An aspartate flanked by a phenylalanine and a second aspartate marks our site on glutaredoxin from Gammaproteobacteria. Here a helix offers a binder negative charge and oily surface side by side.

The target sequence: MTDSDNNNAPAAGIVMYESNWCGFCRAARRLLQSKGWEYESRMVDGDAALRSEMQERSGRTSVPQIFFGDQHIGGFDDMAALESDGELDDAYASIK

The starting binder, a nanobody: QVQLVESGGGLVQAGGSLRLSCAASGFTSDSYIVNWFRRAPGKEREFVAAIIWKNGLAFYTDSVQGRFTISRDHAKNTVSLQMNSLRPEDTAVYYCAARNPRVRDSPYYWGQGTRVTVSA

Modelled complex:
């Protein structure tokens, strides 16, 4: 696969809703980077539609909120716990 | 019941160091994540650092990266925050907080806080 539409899709289907000046968001980004996983960033700052989208998908009002495909991983601490238990790679492999 | 007690706060000159400690009890597993938050006068509480109790994996907010080090000691049931190169903007009440994220919708447990003042 060279310069196909797959290169323009969100990498591996990871989406993170986040904001600027968010320490948990930066911690989550560092964890994803340490795994070598790219993600689509959705900045909710000043964007009521994105904030509503996050709340509807996650049932939560805080950032970050991370999705692997359709699976709601949660916030930073939820993702860090999966990594600590050796389950995050399996969640990544299950992206559909 | 998880209980957290912070200590080690105080007054320090800019450029100095201070070490905070959080004594933890009541952890029901090794899955807890332990955080330090801080609340500066007139500001919202903000995340400072986190550590995974089980394996010691640590995370930091950008403004403290390279200056603060979070660590834990299983034998003493403590989490520490070594704060170096302190700046006046680090002045805040520092809170230790813990959550077991492997339990759905588990709450944060909070300490009472310890005050840190960094003078110019």
């Amino acid at each position: 696969m060279t310069d196909s539409d797959n290169n323009n899709a969100p990498a591996a289907g990871i989406v993170m809703y986040e904001s600027n000046w968010c320490g948990f968001c930066r911690a989550a980004r560092r964890l994803l980077q340490s795994k070598g996983w790219e993600y689509e960033s959705r900045m909710v700052d000043g964007d009521a539609a994105l904030r509503s989208e996050m709340q509807e998908r996650s049932g939560r009002t805080s950032v970050p909120q991370i999705f692997f495909g359709d699976q709601h991983i949660g916030g930073f601490d939820d993702m860090a716990a999966l990594e600590s238990d050796g389950e995050l790679d399996d969640a990544y492999a299950s992206i559909k | 019941q998880v209980q957290l007690v912070e200590s080690g706060g105080g007054l320090v000159q800019a450029g100095g160091s201070l070490r905070l400690s959080c004594a933890a009890s009541g952890f029901t597993s090794d899955s807890y994540i332990v955080n330090w938050f801080r609340r500066a006068p007139g500001k919202e509480r903000e995340f400072v650092a986190a550590i995974i109790w089980k394996n010691g994996l640590a995370f930091y907010t950008d403004s403290v990266q390279g200056r603060f080090t979070i660590s834990r000691d299983h034998a003493k049931n403590t989490v520490s925050l070594q704060m170096n190169s302190l700046r006046p903007e680090d002045t805040a009440v520092y809170y230790c907080a813990a959550r077991n994220p492997r339990v759905r919708d588990s709450p944060y447990y909070w300490g009472q806080g310890t005050r840190v003042t960094v003078s110019a």

Every structure and outcome here comes from prediction, and none has been measured. Each trial compares a variant with the baseline, the best design so far. Numbering is sequential along each chain, not by an antibody scheme, and residues belong to the binder unless marked as the target's.

## Trial 1: Lys54 and Asn55

Do lysine 54 to glutamine and asparagine 55 to serine make binding tighter or looser? Neither: predicted binding is about the same.

In the CDR2 loop, Gln54 gives up the lysine's salt bridge to target Asp85, while Ser55 hydrogen-bonds to target Ser84, which Asn55 only grazes. Arg99 also loses its bridge to target Asp77. Gains and losses may offset each other, and the baseline stays.

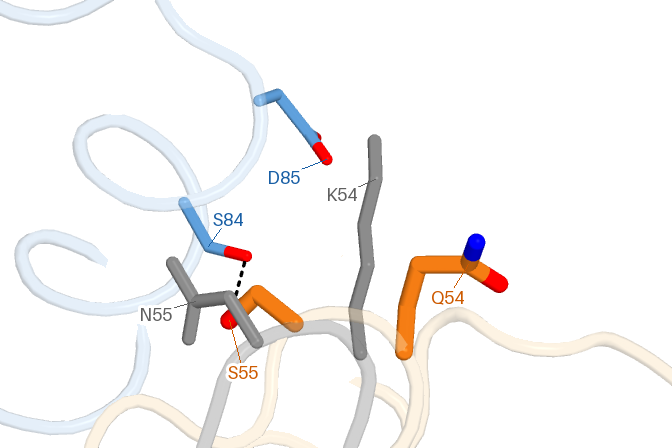
Lysine 54 to glutamine and asparagine 55 to serine, with old side chains gray, new ones orange, and target Ser84 and Asp85 blue. The close-ups each come from a single predicted structure, whose polar contacts are dashed; the description keeps to bonds found in a majority of the models.

## Trial 2: Arg99 and Arg102

Do arginine 99 to tyrosine and arginine 102 to alanine compromise recognition? Yes, predicted recognition suffers badly.

In the baseline's CDR3, Arg99 pairs with target Asp77 and Asp78, and Arg102 with target Asp85 and Glu87. The variant cannot be placed reliably. Removing two positive charges facing an acidic surface is a likely cause, though their shares cannot be separated.

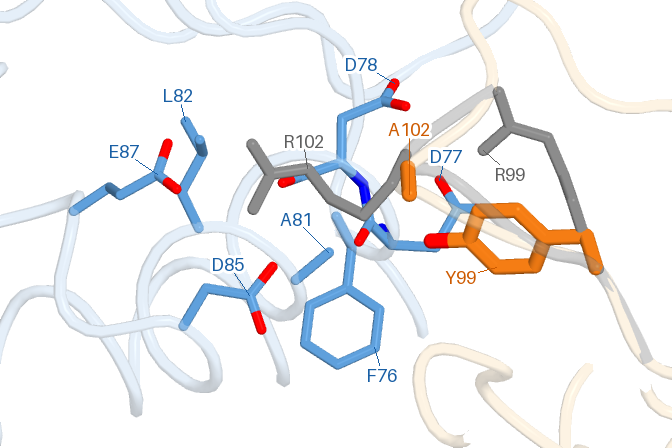
Arginine 99 to tyrosine and arginine 102 to alanine, laid onto the baseline's pose near target Asp77, Asp78, Asp85 and Glu87.

## Trial 3: Phe59

If we change phenylalanine 59 to isoleucine, does the binder hold on any differently? Yes, its predicted hold is far weaker.

Phe59 in CDR2 rests against target Ala27, Phe76 and Ala80. With isoleucine, no convincing complex emerges, suggesting that a smaller, branched side chain cannot cover this hydrophobic patch.

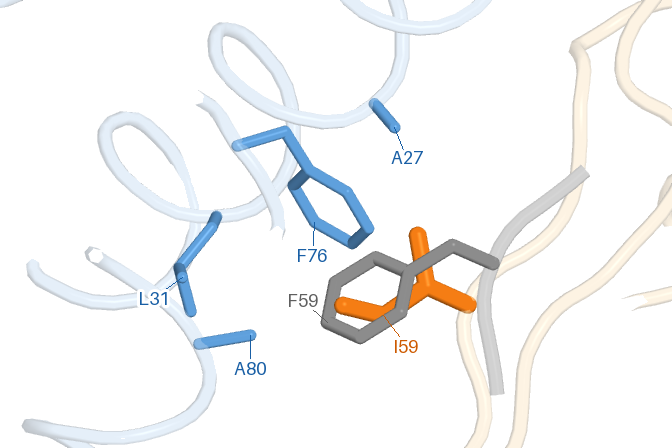
Phenylalanine 59 to isoleucine, with target Ala27, Leu31, Phe76 and Ala80.

## Trial 4: Pro101

Does proline 101 to asparagine tighten or loosen binding? It loosens predicted binding sharply.

Pro101 sits against target Asp77 and Ala81, whereas the variant's position is uncertain. Proline restricts the backbone, so it may shape CDR3 as well as supply contact surface.

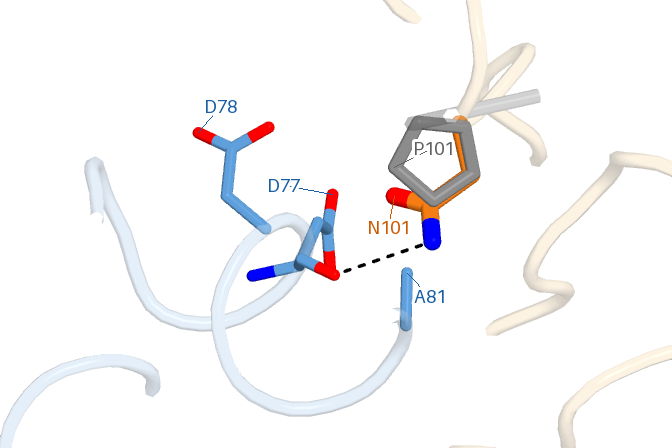
Proline 101 to asparagine, with target Asp77, Asp78 and Ala81.

## Trial 5: Ile52 and Arg102

Do isoleucine 52 to threonine and arginine 102 to histidine compromise recognition? No, predicted recognition improves, and both substitutions enter the baseline.

Thr52 in CDR2 keeps the isoleucine's contact with target Ser84 but lets go of target Ala80. His102 trades the arginine's packing and salt bridges for a hydrogen bond to target Asp85. Meanwhile, Ala50 reaches target Phe76, and Asn55 settles against target Ser84, bonding to its backbone. CDR2 may be seating more closely, but neither substitution can take the credit alone.

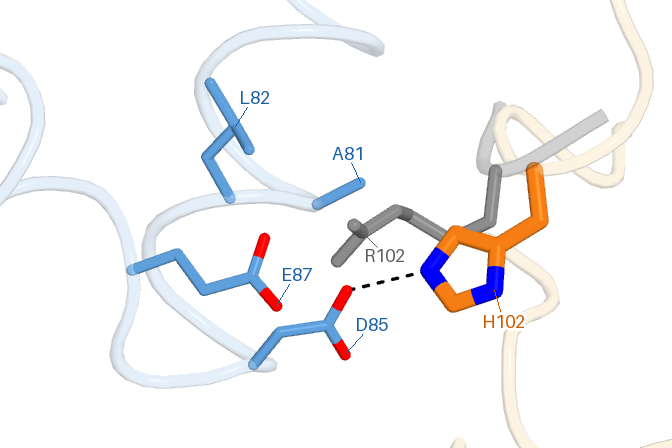
Arginine 102 to histidine, with target Ala81, Leu82, Asp85 and Glu87.

## Trial 6: Ile33

If we change isoleucine 33 to phenylalanine, is the hold any different? Yes, the binder is predicted to hold on better, and Phe33 joins the baseline.

This CDR1 position goes from touching target Ala80 to spanning target Phe76, Asp77 and Ala80. Elsewhere, Asp105 gains a salt bridge to target Arg60, while Phe47, Ala50 and Gln65 shed some packing. The broad ring probably fills the space against the helix more fully.

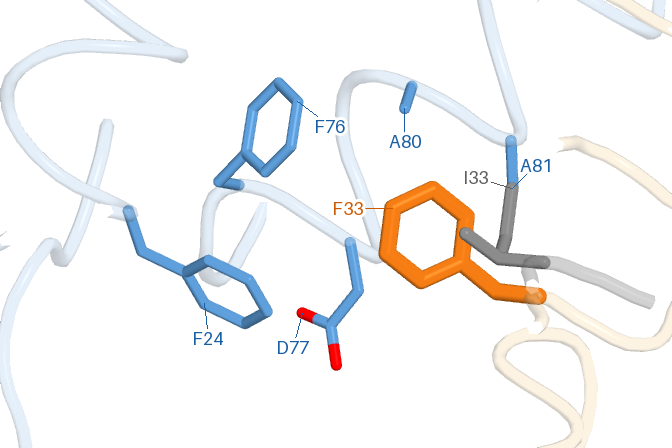
Isoleucine 33 to phenylalanine, with target Phe76, Asp77 and Ala80.

## Trial 7: Asp105

Is binding tighter or looser after aspartate 105 to glutamate? Neither: it is computed to be about equal, so the baseline keeps Asp105.

The longer CDR3 side chain loses the bridge to target Arg60 and finds no lasting partner. That bridge apparently contributes little.

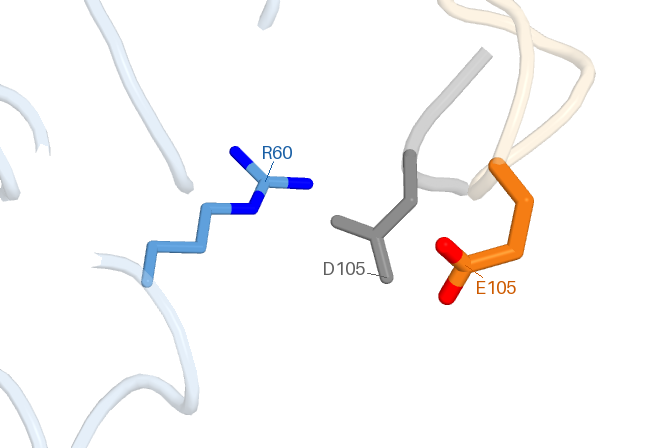
Aspartate 105 to glutamate, with target Arg60.

## Trial 8: Phe33

Does phenylalanine 33 to tyrosine impair recognition? Yes, severely, according to the prediction.

Tyrosine adds only a hydroxyl to the ring lying against target Phe76, Asp77 and Ala80, yet the variant has no dependable binding arrangement. The hydroxyl may lack either room or a hydrogen-bonding partner.

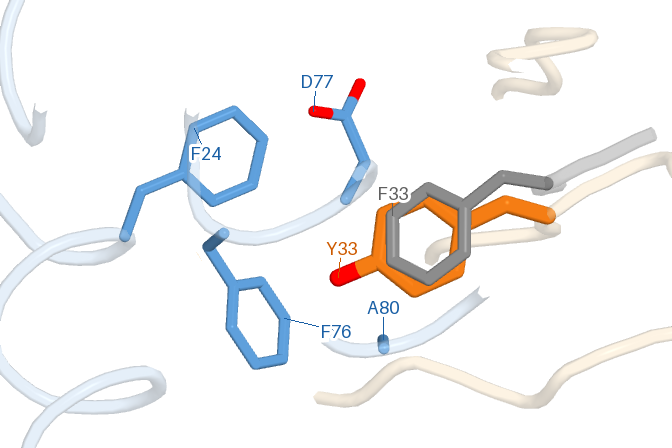
Phenylalanine 33 to tyrosine, with target Phe24, Phe76, Asp77 and Ala80.

## Trial 9: Phe33

With phenylalanine 33 to valine, does the binder grip differently? Yes, its modelled grip weakens.

Valine still touches target Asp77 but falls short of target Phe76 and Ala80. Ala50, Thr52 and Pro101 pick up contacts, seemingly too little to replace the ring.

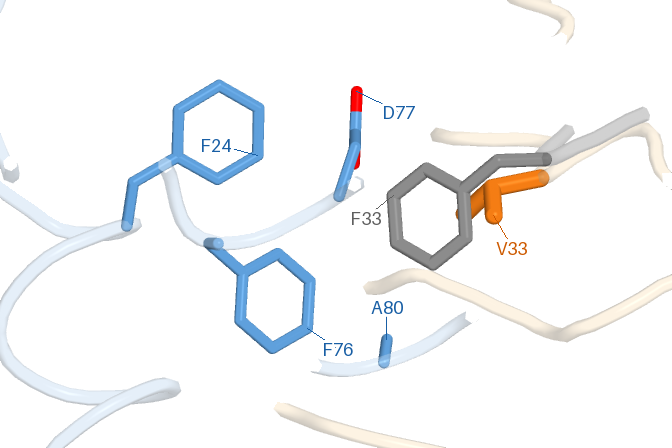
Phenylalanine 33 to valine, with target Phe76, Asp77 and Ala80.

## Trial 10: Arg99

Does arginine 99 to lysine give tighter or looser binding? Looser, the prediction says.

Arg99 bridges target Asp77 and Asp78 despite the nearby positive charge of target Arg60. Lysine reaches only the first aspartate, and the links from Asp105 to target Arg60 and from Tyr108 to target Asp77 disappear. Since charge is preserved, arginine's broad, forked tip probably matters.

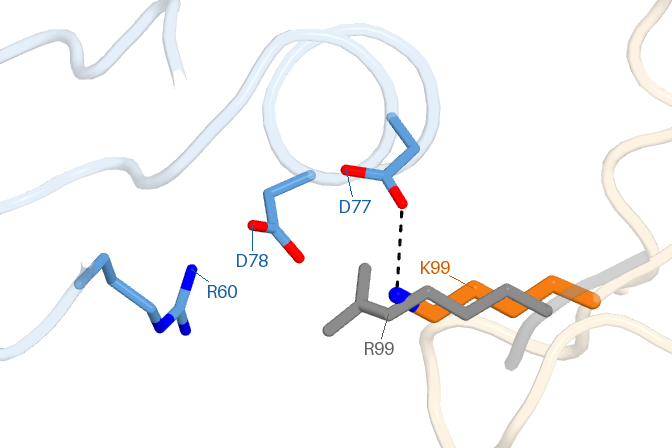
Arginine 99 to lysine, with target Arg60, Asp77 and Asp78.

## Trial 11: Asn35

Does asparagine 35 to histidine compromise recognition? Yes, recognition is expected to decline.

Asn35 in CDR1 only brushes target Phe24. Histidine presses against it and hydrogen-bonds to target Asp77, but Arg99 loses its bridge to target Asp78, along with its closeness to target Arg60. The larger side chain may nudge Arg99 out of a more valuable arrangement.

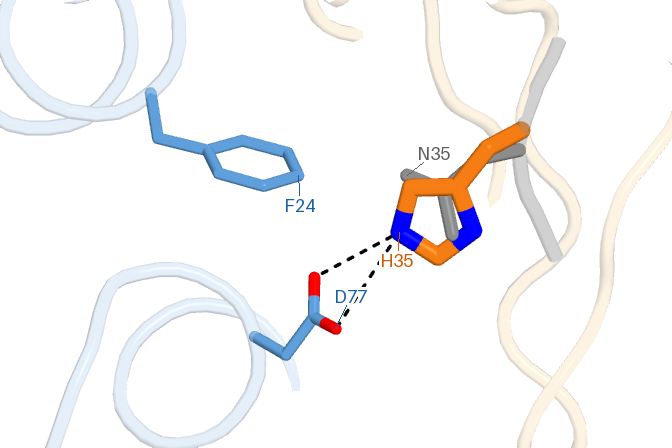
Asparagine 35 to histidine, with target Phe24 and Asp77.

## Trial 12: Asn55 and Asp105

If we combine asparagine 55 to aspartate with aspartate 105 to serine, does the hold change? Yes, the predicted hold slips.

Asp55 keeps its other contacts with target Ser84 but loses the backbone hydrogen bond, plausibly because aspartate lacks asparagine's donor group. Ser105 drops the bridge to target Arg60. Trial 7 suggests that bridge is dispensable, but either substitution could contribute here.

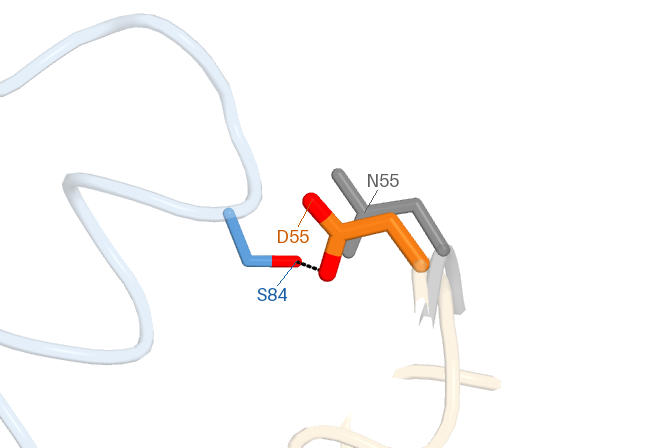
Asparagine 55 to aspartate, with target Ser84.

## Trial 13: Asp105 and Tyr108

Do aspartate 105 to glutamine and tyrosine 108 to phenylalanine tighten or loosen binding? Predicted binding is far looser.

Gln105 parts from target Arg60. Further along CDR3, Phe108 touches target Phe24 but lacks the hydroxyl that bonds to target Asp77. That missing bond is a reasonable suspect, although the paired change cannot prove it.

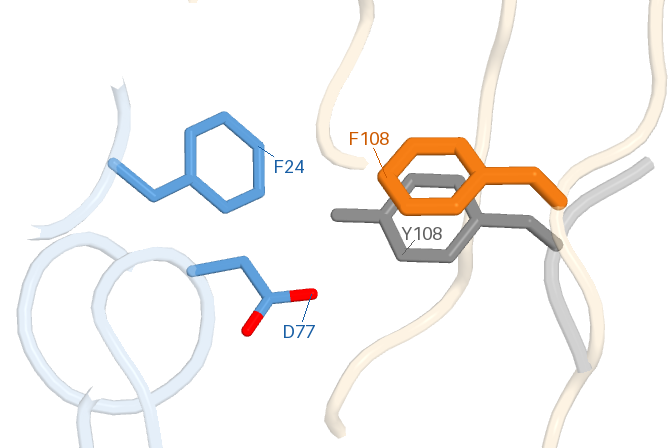
Tyrosine 108 to phenylalanine, with target Phe24 and Asp77.

## Trial 14: Phe33

Does phenylalanine 33 to arginine impair recognition? Yes, computed recognition drops steeply.

The ring that covers target Phe76, Asp77 and Ala80 is gone, and no trustworthy placement results. Despite the nearby acid, this spot seems too hydrophobic for a long, charged side chain.

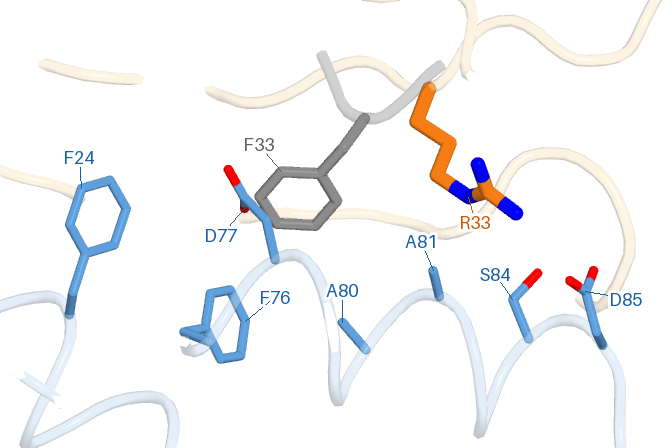
Phenylalanine 33 to arginine, with target Phe76, Asp77 and Ala80.

## Trial 15: Asn55

If we change asparagine 55 to leucine, does the binder hold on differently? Yes, it is predicted to hold less well.

Leucine still leans on target Ser84, but its side chain cannot make asparagine's hydrogen bonds. Lys54 also loses its bridge to target Asp85. Packing alone appears insufficient here.

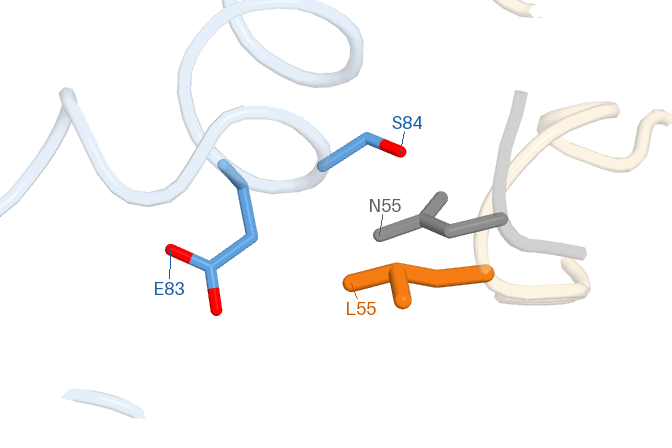
Asparagine 55 to leucine, with target Glu83 and Ser84.

## Trial 16: Asn55 and Phe59

Is binding tighter or looser with asparagine 55 to aspartate and phenylalanine 59 to methionine? Much looser, as modelled.

Asp55 again misses the backbone of target Ser84. Met59 retains target Phe76 and Ala80 but loses target Leu31, which the ring reaches in this baseline. Both losses may count.

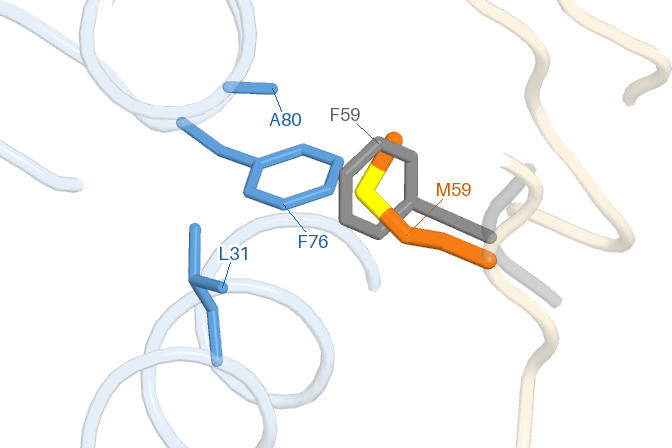
Phenylalanine 59 to methionine, with target Leu31, Phe76 and Ala80.

## Trial 17: Tyr108

Does tyrosine 108 to serine compromise recognition? Yes, the predicted loss is large.

Serine has a hydroxyl too, but is presumably too short to deliver it to target Asp77. It makes no stable contact, and Asn55 also loses its packing against target Ser84.

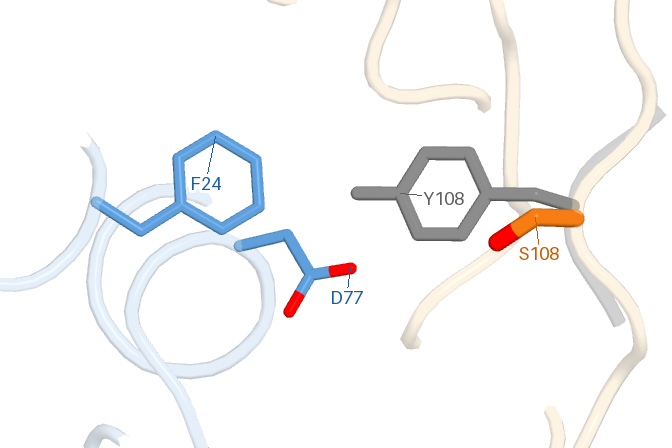
Tyrosine 108 to serine, with target Phe24 and Asp77.

## Trial 18: Arg99

With arginine 99 to serine, does the grip change? Yes, the expected grip is far weaker.

A hydrogen bond to target Asp77 replaces the salt bridges to target Asp77 and Asp78. Escaping the repulsion of target Arg60 appears to be poor compensation.

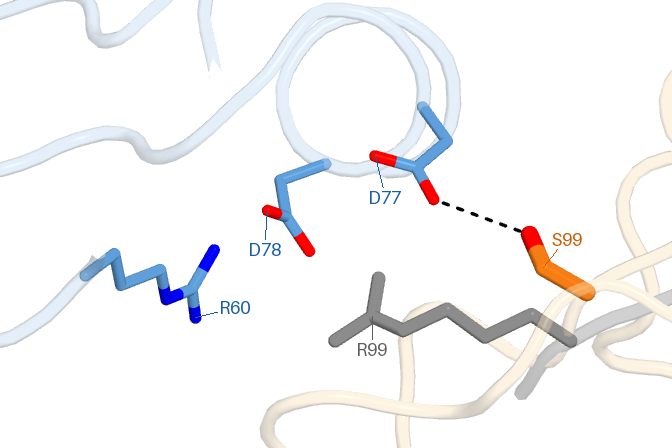
Arginine 99 to serine, with target Arg60, Asp77 and Asp78.

## What this target wants

The best design carries isoleucine 33 to phenylalanine, isoleucine 52 to threonine and arginine 102 to histidine. It is predicted to bind far better than the start, with moderate confidence in its interface.

Its sequence: QVQLVESGGGLVQAGGSLRLSCAASGFTSDSYFVNWFRRAPGKEREFVAAITWKNGLAFYTDSVQGRFTISRDHAKNTVSLQMNSLRPEDTAVYYCAARNPHVRDSPYYWGQGTRVTVSA

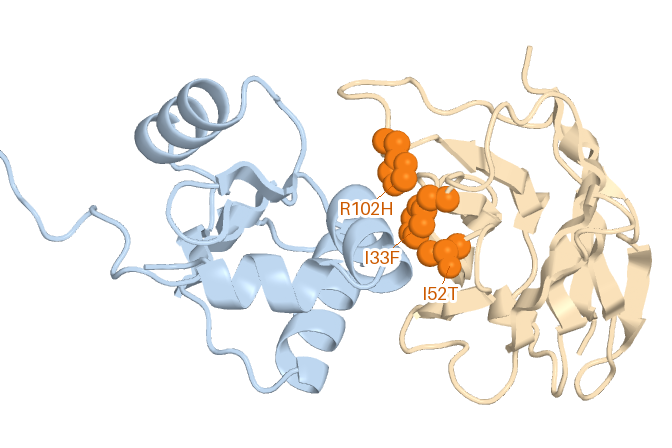
The final complex, with the target pale blue, the binder pale orange and side chains that differ from the start as orange spheres.

The predictions favor phenylalanines at binder positions 33 and 59, covering target Phe76 and Ala80. Around target Asp77, they favor Arg99 for its reach across both aspartates, Tyr108 for its hydrogen bond and Pro101 for its packing and perhaps its rigidity. Near target Ser84 and Asp85, they prefer polar partners: Asn55, plus Thr52 and His102, which are tested only as a pair. The salt bridge from position 105 looks optional.

The same predictions argue against smaller, hydroxyl-bearing or positively charged side chains at 33, losing the ring at 59, shortening 99 or 108, and a purely hydrophobic residue at 55. They also caution against added bulk at 35, where new contacts come at the expense of an existing salt bridge.